# Minibinder variants against a bacterial polymerase nucleotidyl transferase domain-containing protein

The target is a polymerase nucleotidyl transferase domain-containing protein from bacteria.

Target sequence: MPMNLQKNIREFVELLLSRKVEFLLVGGYALAFHGAARFTEDIDFLVLVSPENAAKLADLIEDFGFGELGLSKEDFLDPDQVIQLGRAPHRIDLLTGISGVGWDEAWASRIEVEFDGFLIPVIGKAALEANKQATGRPQDLADLARLRKQP

Starting binder: SYMSLEELIKIAKEQIKLLKSGKLSSKEKEKILEEAYRNMKILLQSNGHKVDENGEEELVELPPEVEKEMEKALDLYTELVVLKFETMMSN

This is the structural model for those sequences.
Amino acid sequence: MPMNLQKNIREFVELLLSRKVEFLLVGGYALAFHGAARFTEDIDFLVLVSPENAAKLADLIEDFGFGELGLSKEDFLDPDQVIQLGRAPHRIDLLTGISGVGWDEAWASRIEVEFDGFLIPVIGKAALEANKQATGRPQDLADLARLRKQP
Amino acid sequence: SYMSLEELIKIAKEQIKLLKSGKLSSKEKEKILEEAYRNMKILLQSNGHKVDENGEEELVELPPEVEKEMEKALDLYTELVVLKFETMMSN
Repeated sequence: MPMNLQKNIREFVELLLSRKVEFLLVGGYALAFHGAARFTEDIDFLVLVSPENAAKLADLIEDFGFGELGLSKEDFLDPDQVIQLGRAPHRIDLLTGISGVGWDEAWASRIEVEFDGFLIPVIGKAALEANKQATGRPQDLADLARLRKQP
Repeated sequence: SYMSLEELIKIAKEQIKLLKSGKLSSKEKEKILEEAYRNMKILLQSNGHKVDENGEEELVELPPEVEKEMEKALDLYTELVVLKFETMMSN
């Protein structure tokens, strides 16, 4: 049996949805859905900071096969955390916060994108613009400029 | 090894056509998308973008005539990124 250490992204998203984890697709793939992508390998998810969501995430990560990382719900209660699973080109980043926009605003303005029967919540255009503006690095401002050219 | 912006645009258009054809296996799609990713890196490195060790871009000012062609290329690679996501979700 070949050892496939790179986990299937479809399987991860299925677990997020079926276990009712509260998350939003953000980052480079979210830029793509708004017509402004550039170069990305990582798939980035913003996750709600709450005791219930943190417990779901800790269990999910163990069941998905990353139990060796020793992650616990406390890691998902820290609002300034980036948790990286795997490595490129199959790296998943779980973020407990992003600059410039809080969870409630990002969630309220989300879009949903359908793939093969999955409805994936994606950060809305305005919230993504606020995030890029607040982060403010040259690459973020370039992303913002391209995003503003999209309908 | 050294591809022009025009060549990168032509290749991206053909890759999109193939990926949308419905005629490719998952493995064939993955191979095309890996090539598209490498070509996107070449595009950014050769045409006024820098990519750091973490994969983050830094834009360098481009001449205006190159900037218009770069926007065309980025639109095509945006479509390829969407196709990559669809492929990952279909496996």

All structures and binding effects here are model predictions, not experimental results.

## Trial 1: Y37Q and L74G

Changing the starting binder by Y37Q and L74G is predicted to be neutral, so the start remains the template, the design on which the next changes are made. Binder Tyr37 lies against target Phe39 and Glu41, whereas glutamine keeps the Phe39 contact and hydrogen bonds to Glu41. Glycine gives up binder Leu74's contact with target Arg146, and the salt bridge from binder Glu71 to target Lys149 also goes. New contacts, such as binder Leu80 with target Phe39, may offset these losses.

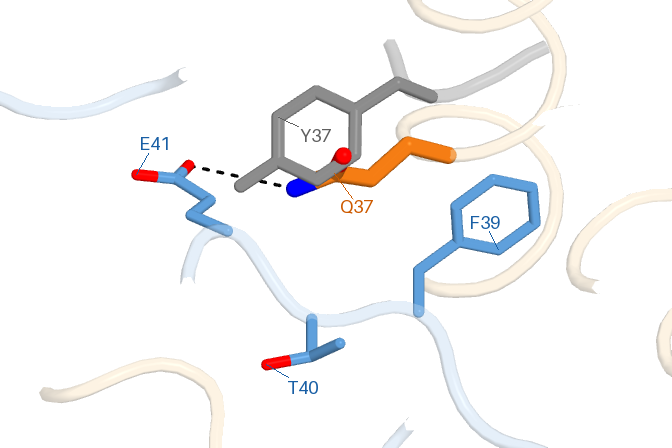
Y37Q beside target Phe39, Thr40 and Glu41, with the old side chain in gray, the new one in orange and target residues in blue. Here and below, any dashes link polar atoms that lie close in one sampled model; the text counts only contacts that most of the models share.

## Trial 2: V51I and F85R

V51I with F85R is predicted to be severely damaging, and both are dropped. The variant cannot be placed reliably on the target, so only the old contacts offer clues. Binder Val51 makes no steady contact, but Phe85, on helix 3, sits among target Leu25, Tyr29, Phe33, Phe115 and Ile120. Putting a charge into that hydrophobic pocket is the likelier cause, although the changes are not tested separately.

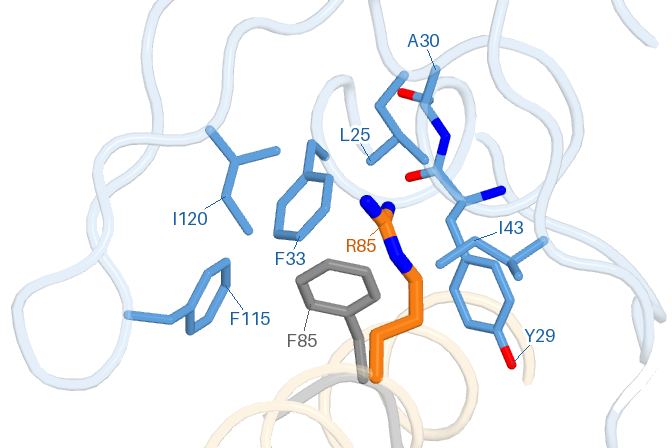
F85R overlaid on the template's pose, among target Leu25, Tyr29, Phe33, Phe115 and Ile120.

## Trial 3: T78I and M89Q

With T78I and M89Q, the modelled interaction gets far weaker, and the template stays. No dependable bound arrangement emerges. In the template, binder Thr78 fits against target Ala32, Gly35 and Ala37 and hydrogen bonds to the Ala37 backbone, which an isoleucine side chain cannot do. Binder Met89 rests on target Arg10, Val13, Phe118 and Ile120, a mostly greasy surface that probably suits glutamine poorly. Either change could be responsible.

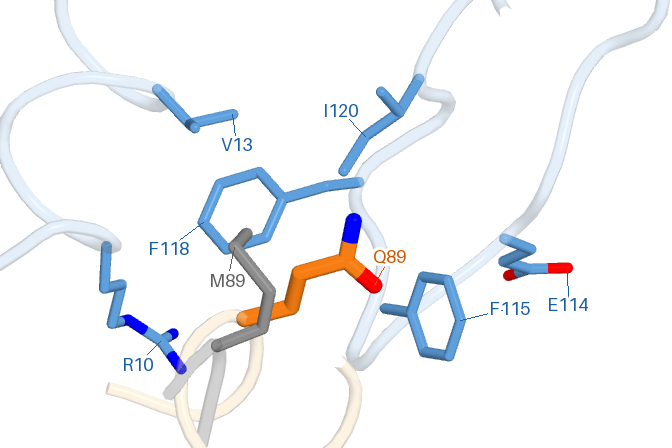
M89Q overlaid on the template's pose, near target Arg10, Val13, Phe118 and Ile120.

## Trial 4: Y37N and E57V

The pair Y37N and E57V is computed to be favorable and gives a new template. Binder Asn37 still touches target Phe39 and hydrogen bonds to Glu41, where tyrosine only leaned against it. Binder Val57 loses glutamate's salt bridge to target Arg38 and finds no steady partner, so that bridge appears dispensable. Trading it for a hydrogen bond does not clearly explain the gain, and neither change can be credited alone.

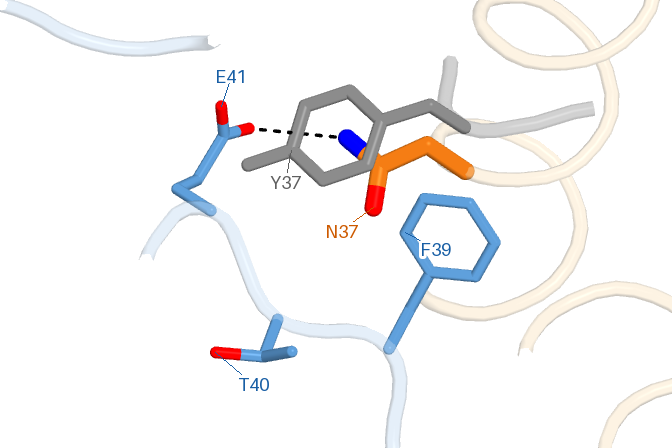
Y37N next to target Phe39, Thr40 and Glu41.

## Trial 5: L74W and K84L

L74W and K84L are predicted to be tolerated, without a gain, and are not kept. Binder Trp74 extends beyond leucine's partner, target Arg146, to reach Ala37, Arg38 and Phe39. Binder Lys84 contacts target Tyr29 and Phe39 and hydrogen bonds to the Thr40 backbone, while leucine merely grazes Tyr29. The binder also shifts, losing its Asp75 salt bridge to target Arg146. Gains and losses plausibly cancel.

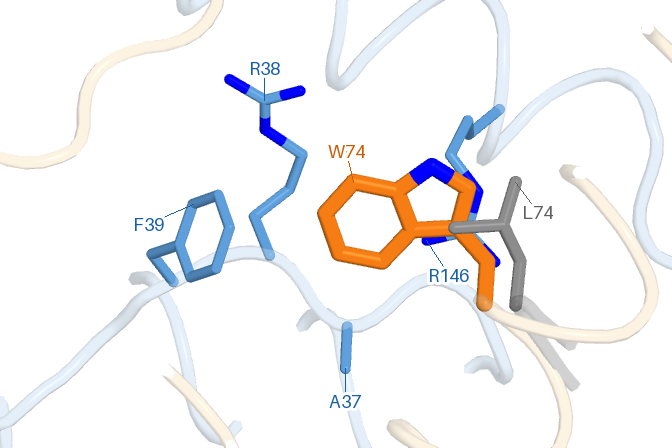
L74W with target Ala37, Arg38, Phe39 and Arg146.

## Trial 6: N37A and M89L

Combining N37A with M89L is predicted to be harmless but no better, leaving the template unchanged. Binder Ala37 retains the contact with target Phe39 without asparagine's hydrogen bond to Glu41, which suggests that bond matters little. Binder Leu89 keeps the backbone hydrogen bond to target Arg10 and the Val13 contact, exchanging Phe118 and Ile120 for Ile9 and Phe115. This patch seems to accept different hydrophobic shapes.

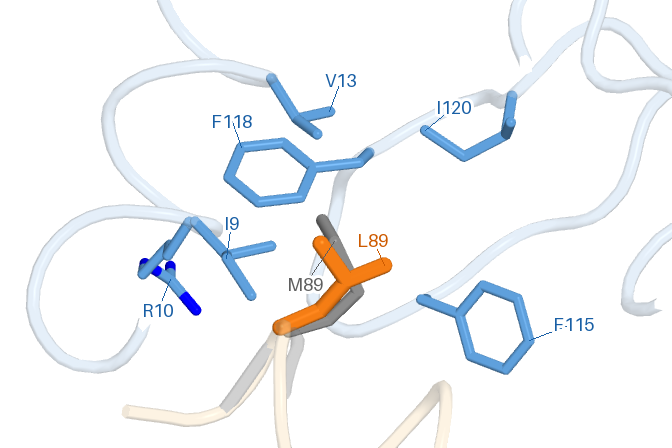
M89L among target Ile9, Arg10, Val13, Phe115, Phe118 and Ile120.

## Trial 7: V81R

V81R alone makes the modelled interaction much stronger and joins the template. Binder Val81 touches target Tyr29, Ala32, Ala37 and Phe39. Arginine stays against Tyr29 and Ala37 and adds a hydrogen bond to Tyr29. Meanwhile, binder Lys41, Leu44 and Val51 close around target Phe39, as binder Lys84 releases Phe39 and the Thr40 backbone. The benefit may come from a longer, unbranched side chain letting this target loop settle against the binder, rather than from the charge itself.

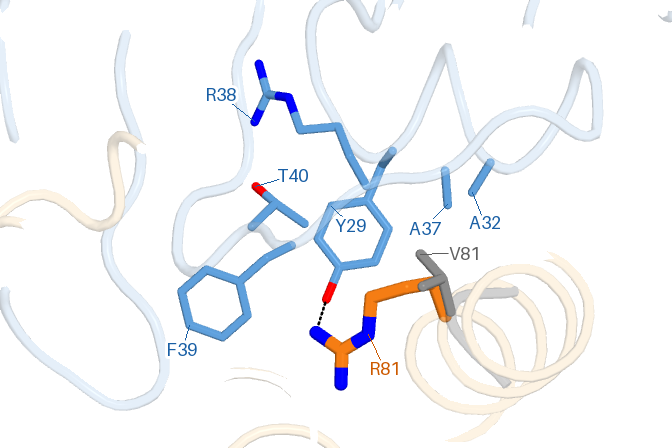
V81R near target Tyr29, Ala32 and the loop from Ala37 to Thr40.

## Trial 8: K41I

The single change K41I is computed to be strongly unfavorable and is discarded. Both lysine and isoleucine touch target Phe39 from binder helix 2. Elsewhere, binder Val51 and Val57 lose Phe39 and binder Leu59 loses target Gln139, although binder Arg81 gains a hydrogen bond to the target's Thr40 backbone. Isoleucine is uncharged and branches close to the backbone, so it may disturb the fit around Phe39 or remove an attraction to nearby target Glu41.

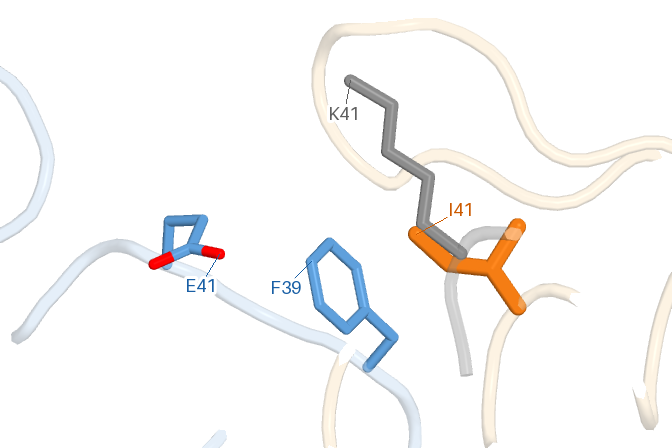
K41I beside target Phe39 and Glu41.

## Trial 9: L8F and S26K

Together, L8F and S26K are predicted to be beneficial, and both enter the template. Neither binder position, on helices 1 and 2 respectively, has a steady target contact before or after. A hydrogen bond to the target's Thr40 backbone passes from binder Tyr77 to Arg81, and binder Met89 loses target Ile120. The contacts do not explain the gain, though an indirect effect through the binder's fold is possible.

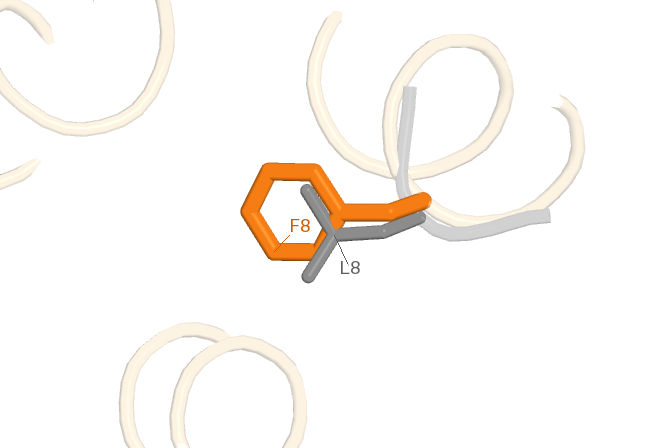
L8F in the binder, with no target residue near enough to be drawn.

## Trial 10: M88E and S90Y

The modelled interaction gets weaker with M88E and S90Y, so neither is retained. Binder Met88 lies against target Ile9 and Tyr29. Glutamate keeps Ile9 and hydrogen bonds to Tyr29, while binder Arg81 loses its own bond to that tyrosine and binder Lys84 loses contact with it. Binder Ser90 only brushes target Arg10, but tyrosine reaches Phe115 and Asp116, bonding to the latter's backbone. A carboxylate beside a hydrophobic patch may cost more than these additions return, though S90Y could also contribute.

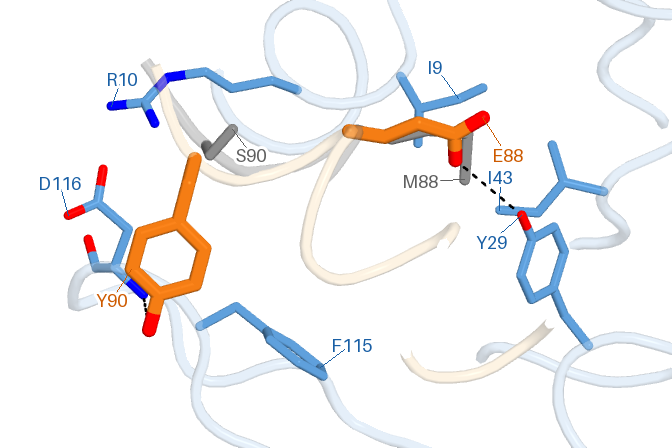
M88E and S90Y with target Ile9, Arg10, Tyr29, Phe115 and Asp116.

## Trial 11: K41R

K41R is predicted to be neutral, and the template keeps lysine. Binder Arg41 preserves the contact with target Phe39 and adds a salt bridge to Glu41, with no evident return. Set beside K41I, this suggests that the position favors a long, flexible, positively charged side chain, which either lysine or arginine supplies.

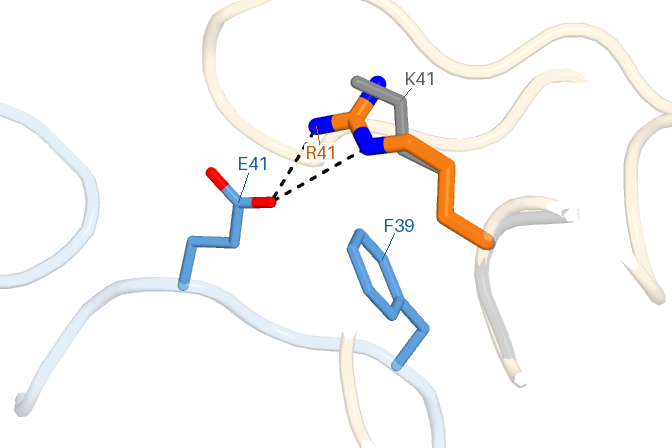
K41R alongside target Phe39 and Glu41.

## Trial 12: M88V

After M88V, the modelled interaction is about as strong as before, so methionine stays. Binder Val88 holds on to target Ile9 but no longer reaches Tyr29. Binder Arg81 loses its bond to the target's Thr40 backbone, while the backbone of binder Ser90 gains one to target Arg10. A smaller nonpolar residue appears sufficient, so lost packing at position 88 is unlikely to explain trial 10 by itself.

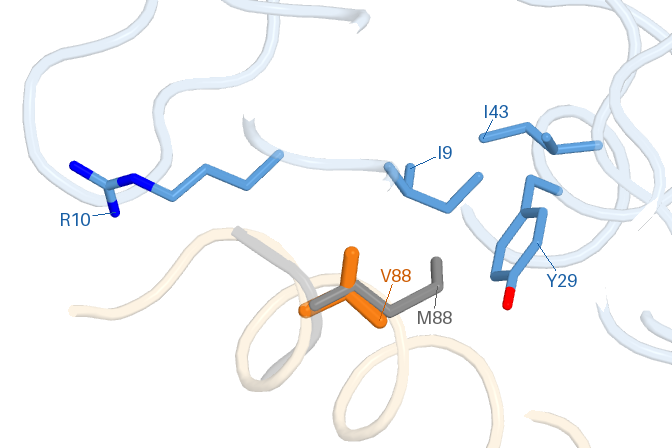
M88V near target Ile9, Arg10, Tyr29 and Ile43.

## Trial 13: L74F and Y77N

L74F plus Y77N is predicted to be deleterious and is not carried forward. Binder Phe74 keeps leucine's contact with target Arg146 and adds Arg38. Binder Tyr77 spreads across target Ala37, Arg38 and Phe39, whereas asparagine offers only a hydrogen bond to the Arg38 backbone. Since glycine and tryptophan at position 74 each appear in neutral pairs, losing the ring at 77 is the more probable cause, though no variant isolates it.

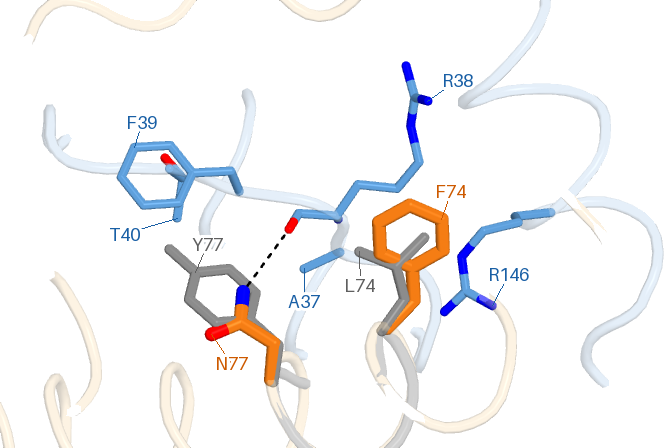
Y77N and L74F beside target Ala37, Arg38, Phe39, Thr40 and Arg146.

## Trial 14: E53K and R81M

Introducing E53K and R81M is predicted to be tolerated, with no advantage, and the template stands. Binder position 53 goes from no steady contact to skimming target Glu41. Binder Met81 lies against target Tyr29 and Ala37 as arginine does, but lacks its hydrogen bonds to Tyr29 and the Thr40 backbone. Binder Tyr77 takes over the latter. This supports side-chain length over charge as the useful feature at 81, unless Lys53 masks a loss.

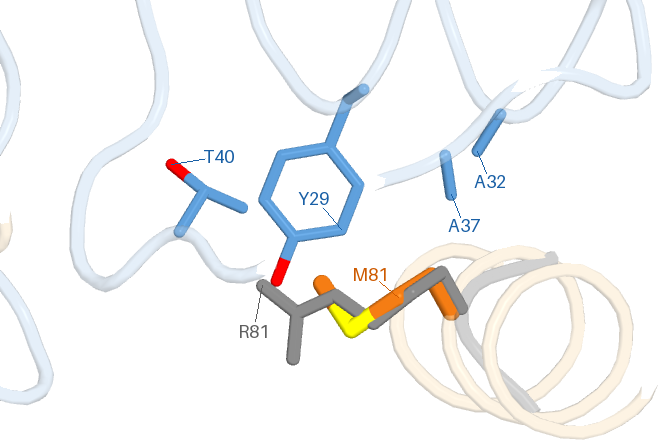
R81M with target Tyr29, Ala32, Ala37 and Thr40.

## Trial 15: E86A and N91Q

E86A and N91Q leave the modelled interaction essentially unchanged and are not adopted. Binder Ala86 touches target Phe115 just as glutamate does, suggesting the carboxylate is unnecessary. At the binder's C-terminus, Asn91 makes only glancing contact with target Arg10 and Asp116, while glutamine settles against Arg10, apparently to little effect.

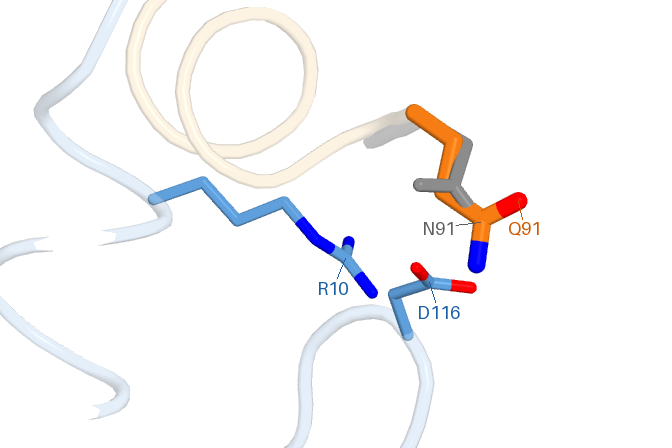
N91Q near target Arg10 and Asp116.

## The best design and what the predictions favor

The best design is the one from trial 9. It carries L8F, S26K, Y37N, E57V and V81R, and its modelled interaction is much stronger than that of the start, with a confidently predicted interface.

Final binder: SYMSLEEFIKIAKEQIKLLKSGKLSKKEKEKILEEANRNMKILLQSNGHKVDENGEVELVELPPEVEKEMEKALDLYTELRVLKFETMMSN

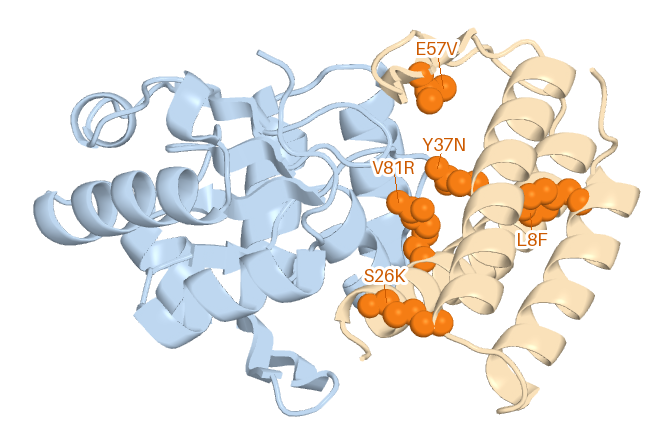
The whole final complex, with the target in pale blue, the binder in pale orange and side chains that differ from the start as orange spheres.

The predictions favor a hydrophobic anchor at the end of binder helix 3. Binder Phe85 fills the pocket formed by target Leu25, Tyr29, Phe33, Ile43, Phe115 and Ile120, supported by methionine or leucine at 89 and methionine or valine at 88. Earlier in that helix, they favor a long side chain at 81, arginine or apparently methionine, and keeping binder Tyr77 and Thr78 against the target loop around Ala37.

Target Phe39 is the other focus, enclosed by binder Asn37, Met40, Lys41, Leu44, Val51 and Val57. Lysine or arginine is favored at binder position 41, while positions 37, 74, 86 and 91 appear permissive. Binder Glu71 and Asp75 form salt bridges with the target's basic patch at Arg146 and Lys149, although neutral variants lose some of these.

The clearest things to avoid are isoleucine at binder position 41 and a return to valine at 81. Paired changes also caution, less conclusively, against charge at 85 or 88, a polar residue at 89, and removing the hydroxyl at 78 or the ring at 77. Overall, the predictions favor a close nonpolar fit over extra hydrogen bonds or salt bridges.